The target is the SWIRM domain of lysine-specific histone demethylase 1 homolog 2 from Arabidopsis thaliana.

Target sequence: EKETETEALIALSVGFPIDELLEEEIRAGVVRELGGKEQNDYIVVRNHIVARWRGNVGIWLLKDQIRETVSSDFEHLISAAYDFLLFNGYINFGVSPLFAPY

Starting minibinder: MSEKEKKRKENFEAIKKTLEALNPIFDKARAELKSALKEKGVSKGKSKSILNIFKKVHFEIMSKVLDILLELAQ

Structure prediction before any mutation:
Amino acid sequence: EKETETEALIALSVGFPIDELLEEEIRAGVVRELGGKEQNDYIVVRNHIVARWRGNVGIWLLKDQIRETVSSDFEHLISAAYDFLLFNGYINFGVSPLFAPY
Amino acid sequence: MSEKEKKRKENFEAIKKTLEALNPIFDKARAELKSALKEKGVSKGKSKSILNIFKKVHFEIMSKVLDILLELAQ
């Protein structure tokens, strides 16, 4: 709760509105239905990934690292958010995959 | 709700509103930059690159403001 709120503010500071999807996310179809629980859960996961990247820039953030801190019940949301963020350059920009942890 | 939770929610809302108020300021500056580039005849490709740099600076500033606000709120 406290961590979720802080992560939402971090995501806001890099361009993600509070409790809303970007138009780019909607067009990419990151969730099947808008405005419901799936969207809310996706946003929590998306904000977490953004916050993780911001906290350790310069090191390639792996999808497996997110799996370590997010319930496996959210695997499809992890994949949707991580892939959207990576493909659109919101995470891992300016870093070679050769600089991944592990 | 405890007094500690009430303070936390108040800090969250204050920080959120501060960050949200910055966005229209930067958006207006970006729009003015876009207009100036068009008036000067800068190519579409170069203008896009310049505006992308402006966008990055916008959110770098937002992130630093957040860091300060979180530190002050403790």

All structures and binding outcomes described here are computed predictions, and none has been measured in an experiment.

## Mutant 1: positions 8 and 16

Arg8→Asn and Lys16→Phe are made together in the binder's first helix, and predicted affinity decreases sharply. In the starting design, which serves as the parent, Arg8 lies against target Lys2 and Lys16 against target Ile18. The mutant cannot be placed on the target with confidence, so there are no new contacts to compare.

Arginine and lysine are long, flexible residues that can lay their carbon chains on a surface while keeping their charges in water. Asparagine may lack the reach, and a rigid phenyl ring may fit poorly, but either edit could be responsible.

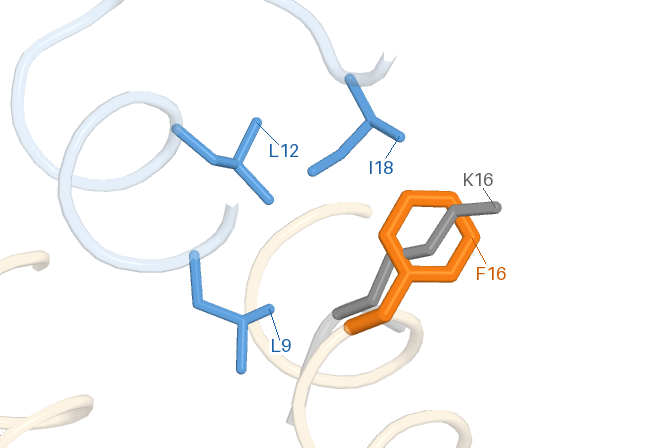
Lys16→Phe near target Leu9, Leu12 and Ile18, with the old side chain in gray, the new one in orange and target residues in blue. Only one of the repeated predictions is pictured each time, with dashes for its possible hydrogen bonds; the description keeps to bonds found in a majority of the models.

## Mutant 2: position 62

With Met62→Asn in the second helix, the binder comes out behind in the prediction. Met62 rests against target Ser13. Asn62 still touches that serine and adds a hydrogen bond to its backbone, and the first helix gains contacts with target Leu12 and Ser13. However, binder Ser63 loses its hydrogen bond to target Ser13, Leu66 parts from the same residue, and Phe59 leaves target Gly15.

An added hydrogen bond need not be a net gain. An amide must shed water to enter an interface, and the flexible, nonpolar methionine probably fills this space at less cost.

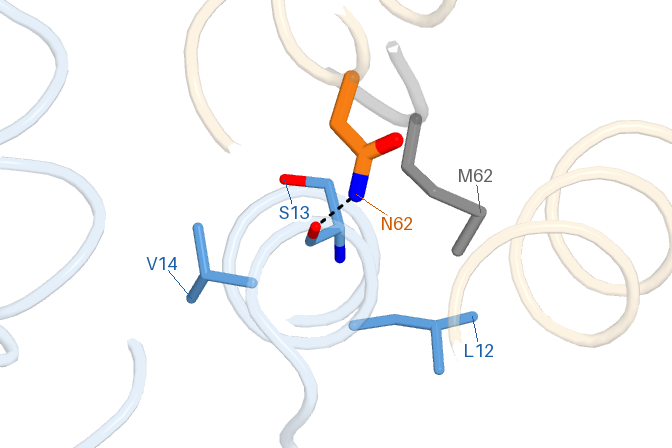
Met62→Asn beside target Leu12, Ser13 and Val14.

## Mutant 3: position 66

The predicted effect of Leu66→Phe, also in the second helix, is strongly negative. Both side chains sit against target Leu9, Ile10 and Ser13. Nearby, binder Ser63 gives up its hydrogen bond to target Ser13 and gains one to target Arg54.

These similar contacts do little to explain so large a loss. One plausible reading is that the site suits a branched aliphatic group and accommodates a larger, flat ring poorly, even though both are hydrophobic.

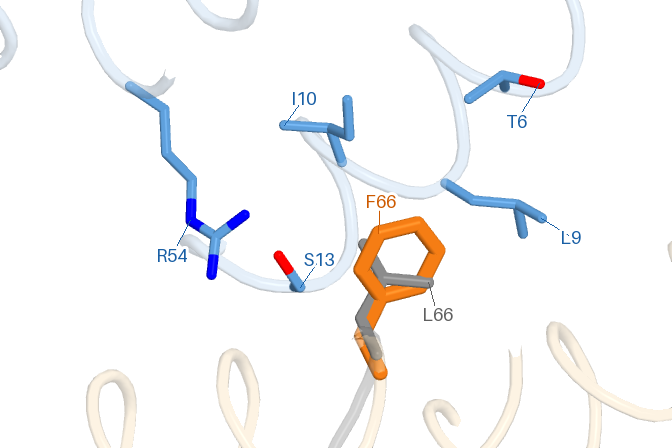
Leu66→Phe among target Thr6, Leu9, Ile10, Ser13 and Arg54.

## Mutant 4: positions 19 and 23

The first-helix pair Leu19→Met and Asn23→Arg underperforms in silico by a wide margin. Leu19 touches target Leu12, and Met19 reaches both Leu12 and Ser13. Asn23 has no stable partner in the parent, whereas Arg23 hydrogen-bonds to the backbone of target Leu12 and lies against Gly15. Binder Glu20 loses its contact with target Leu12.

The edited residues touch more of the target, yet the design fares worse. The cost of holding two more flexible side chains in place may contribute. The starting design remains the parent.

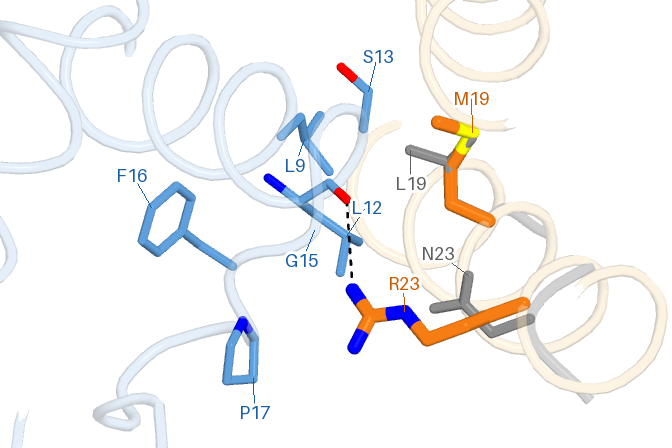
Leu19→Met and Asn23→Arg with target Leu9, Leu12, Ser13, Gly15, Phe16 and Pro17.

## Mutant 5: positions 42 and 58

Val42→Ile in the binder's loop is combined with His58→Lys in the second helix, and predicted affinity increases. Position 42 has no lasting contact with the target before or after. His58 has none either, and Lys58 only grazes target Ser13, Val14 and Gly15.

The clearer changes lie elsewhere. Binder Lys16 now meets target Leu12, and Leu19 extends to target Leu9 and Ser13. In exchange, binder Phe59 loses target Gly15, while Ser63 and Leu66 lose their interactions with target Ser13. The first helix may be seating more snugly on the target's leucines, though neither edit can be credited alone. Both are carried forward in the new parent.

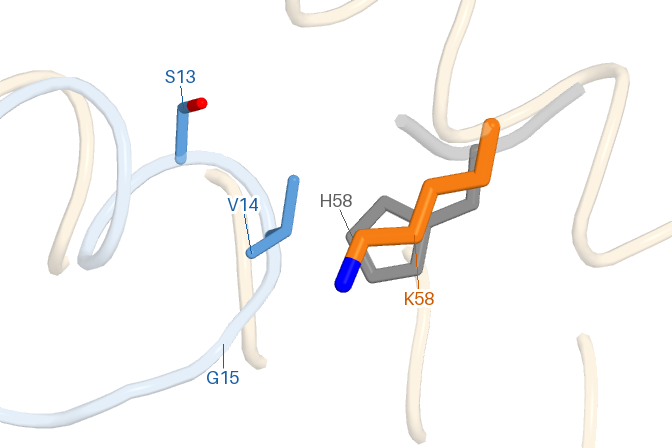
His58→Lys near target Ser13, Val14 and Gly15, with the old binder superimposed on the new pose.

## Mutant 6: positions 19 and 23

Leu19→Met returns, now with Asn23→Thr, and the mutant comes out far behind in the prediction. In this parent, Leu19 touches target Leu9, Leu12 and Ser13, and Asn23 hydrogen-bonds to the backbone of target Leu12. Met19 loses Leu9, and the shorter Thr23 holds no steady contact.

The binder also shifts. Its Lys16 and Glu20 leave target Leu12, and its Lys55 loses a hydrogen bond to the backbone of target Asn88. New interactions, including a salt bridge from binder Lys9 to target Glu5, do not compensate. Both Met19 mutants fare poorly, which suggests a preference for leucine's branched shape, but each also alters position 23.

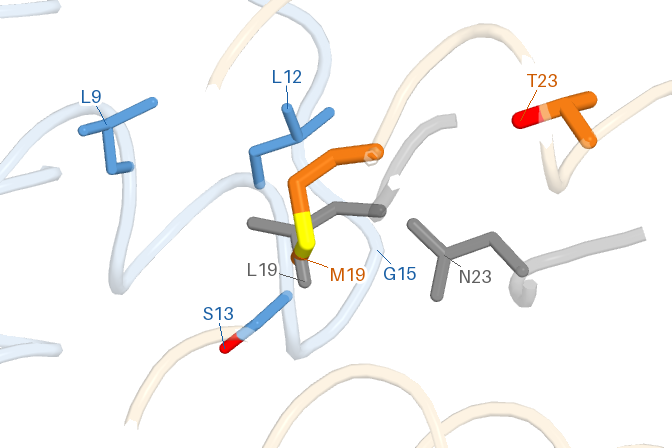
Leu19→Met and Asn23→Thr with target Leu9, Leu12, Ser13 and Gly15.

## Mutant 7: positions 11 and 52

Asn11→Asp in the first helix and Asn52→Gln in the second leave predicted affinity essentially unchanged. Neither position engages the target in either form, and binder Leu66 regains target Ser13 without evident benefit. Modest polar substitutions away from an interface are often tolerated, as these appear to be. The parent is retained.

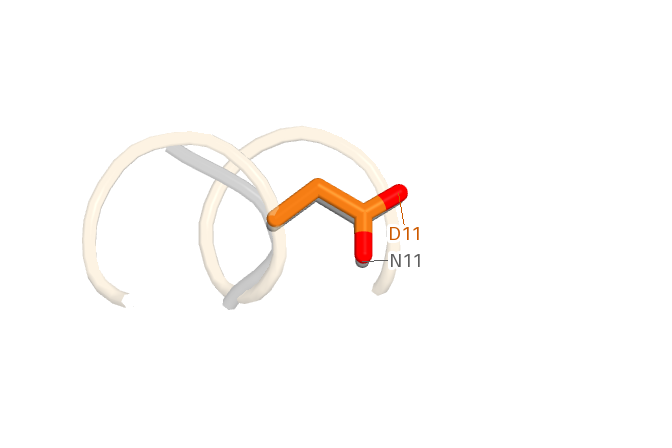
Asn11→Asp, with no target residue near enough to draw.

## Mutant 8: positions 11 and 38

When Asn11→Asp is paired with Lys38→Glu, both in the first helix, the predicted effect is neutral. Neither site has a stable target partner before or after. Elsewhere, binder Phe12, Lys55 and Ser63 gain contacts with target Ile18, Tyr90 and Arg54, respectively, while binder Arg8 leaves target Lys2. The added negative charge seems to matter little here, and the parent stays as it is.

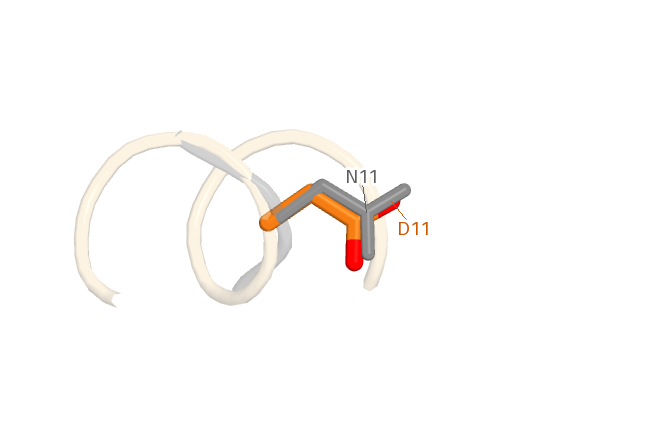
The Asn11→Asp edit of this pair, too far from the target for any of its residues to appear.

## Mutant 9: positions 20 and 70

A mutant carrying Glu20→Tyr in the first helix and Leu70→Ser in the second underperforms in silico. Glu20 touches target Leu12. Tyr20 keeps that contact, extends to target Pro17 and Ile18, and hydrogen-bonds to the Ile18 backbone. Binder Lys55 also picks up target Phe93. Against this, binder Arg8 loses both target Lys2 and a salt bridge to target Glu5, and Leu19 loses target Leu9.

The tyrosine may gain its contacts at the expense of the rest of the helix. Alternatively, although position 70 does not engage the target, serine favors helices less than leucine does and could weaken the binder's fold.

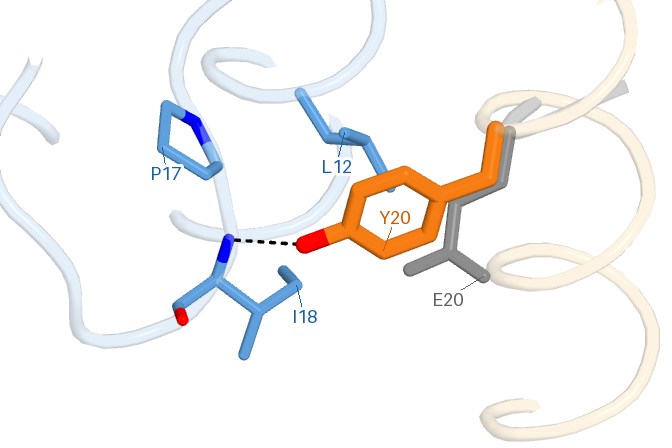
Glu20→Tyr with target Leu12, Pro17 and Ile18.

## Mutant 10: position 20

Glu20→Asp alone comes out level with the parent in the prediction. Aspartate keeps the charge but is one methylene shorter, and it only brushes target Leu12. Binder Leu66 gains target Ser13, and Arg8 loses target Lys2. The glutamate's contact with Leu12 therefore seems to contribute little. The edit is not carried forward.

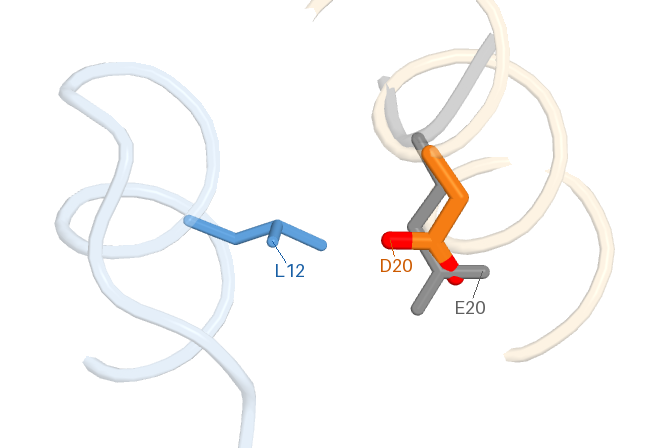
Glu20→Asp beside target Leu12.

## Mutant 11: positions 18 and 38

With Thr18→Val and Lys38→Glu in the first helix, predicted affinity increases slightly. Neither position makes a lasting target contact, old or new. Binder Lys55 trades its hydrogen bond to the backbone of target Asn88 for contact with target Phe93.

Valine replaces threonine's hydroxyl with a methyl group, which might improve packing within the binder next to Leu19. Lys38→Glu brings no gain in mutant 8, hinting that Val18 matters more, but neither is tested alone. This mutant becomes the parent.

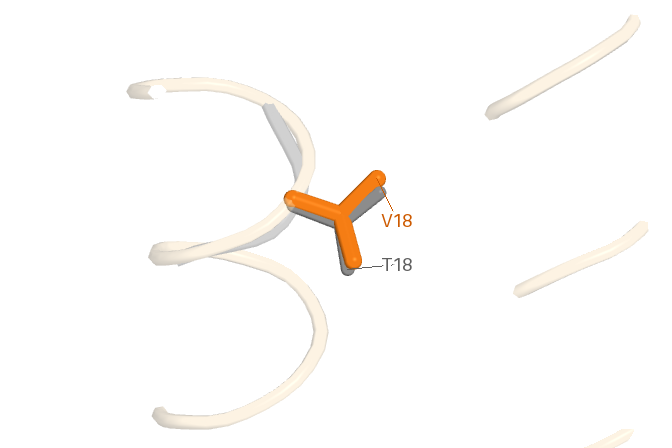
Thr18→Val, with no target residue within drawing range.

## Mutant 12: positions 58 and 66

The second-helix edits Lys58→Leu and Leu66→Arg have a large negative predicted effect. In the parent, Lys58 skims target Ser13, Val14 and Gly15, while Leu66 nestles against target Leu9 and Ile10. No reliable bound arrangement emerges for the mutant.

Arg66 is the likelier cause, since it would bring a charge against aliphatic side chains that cannot compensate for the loss of water. Together with the phenylalanine result, this suggests that both size and polarity matter at position 66, although Leu58 may share the blame.

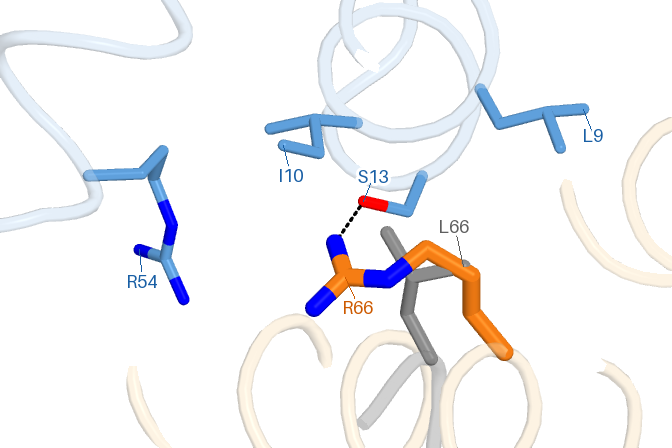
Leu66→Arg with target Leu9, Ile10, Ser13 and Arg54.

## Mutant 13: position 46

Lys46→Glu narrowly outperforms the parent in silico. Neither residue has a steady contact with the target, and no contacts change elsewhere, so the interface offers no explanation. Position 46 lies near the start of the second helix, where a negative charge can interact favorably with the helix dipole and might ease repulsion among the binder's nearby lysines. The edit is kept.

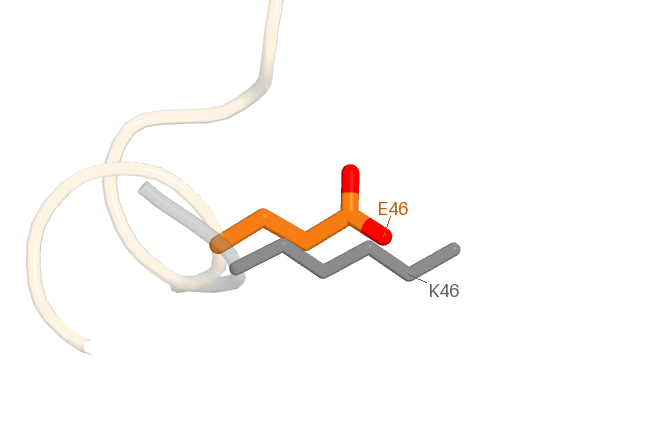
Lys46→Glu, with no target residue close enough to show.

## Mutant 14: positions 12 and 67

Predicted affinity decreases steeply when Phe12→Asn in the first helix is combined with Asp67→Trp in the second. In the parent, Phe12 lies across target Glu5 and Leu9, and Asp67 forms a salt bridge with target Arg54. The mutant's position on the target is too uncertain to assign contacts. One edit removes a broad nonpolar surface, and the other replaces a charge partner with a bulky ring, so either or both could account for the loss.

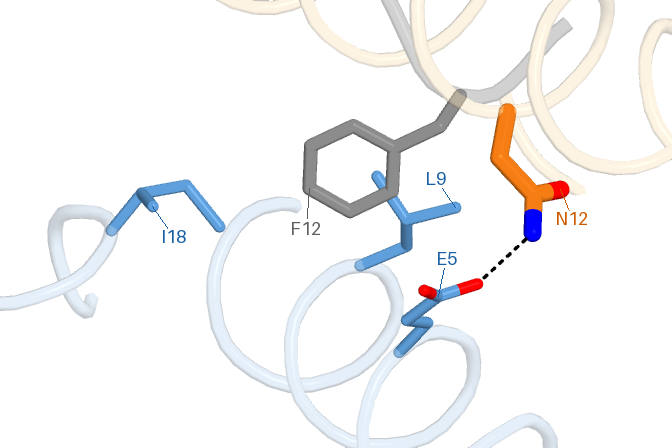
Phe12→Asn near target Glu5, Leu9 and Ile18.

## The final design and what the target favors

The best design overall is mutant 13, which comes out far ahead of the start in the prediction and has a confidently modelled interface. It carries Thr18→Val, Lys38→Glu, Val42→Ile, Lys46→Glu and His58→Lys.

Final sequence: MSEKEKKRKENFEAIKKVLEALNPIFDKARAELKSALEEKGISKGESKSILNIFKKVKFEIMSKVLDILLELAQ

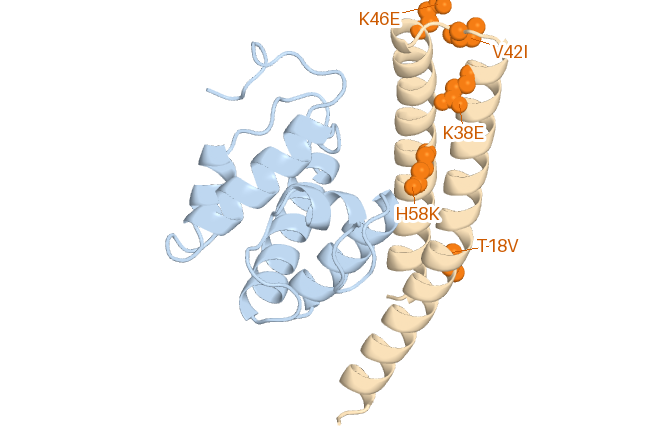
The final complex, with the target in pale blue, the binder in pale orange and side chains that differ from the start as orange spheres.

The predictions favor a binder that covers target Leu9, Ile10, Leu12 and Ser13 with well-fitted nonpolar side chains. Phe12, Ile15 and Leu19 supply these from the first helix, and Met62 and Leu66 from the second. Single edits support leucine over phenylalanine at 66 and methionine over asparagine at 62, while the evidence at 12 and 19 comes only from pairs. Binder Phe59, never edited, sets an aromatic ring against target Val14, Trp53, Arg54, Val57 and Phe93.

Polar residues border this modelled core. Binder Arg8 pairs with target Glu5, while Asp67 and Ser63 offer target Arg54 a negative charge and hydrogen bonds. Binder Asn23 and Lys55 bond to the target backbone at Leu12 and Gly89, respectively, and the long chain of Lys16 spans target Leu12 and Ile18.

The predictions disfavor extra bulk or polarity in the core, and they penalize the pairs that replace binder Arg8 and Lys16 or Phe12 and Asp67. Added contacts at an edited residue are no assurance of a gain. What they favor is leaving the core residues intact and making changes at the rim or away from the interface, where all the retained edits lie.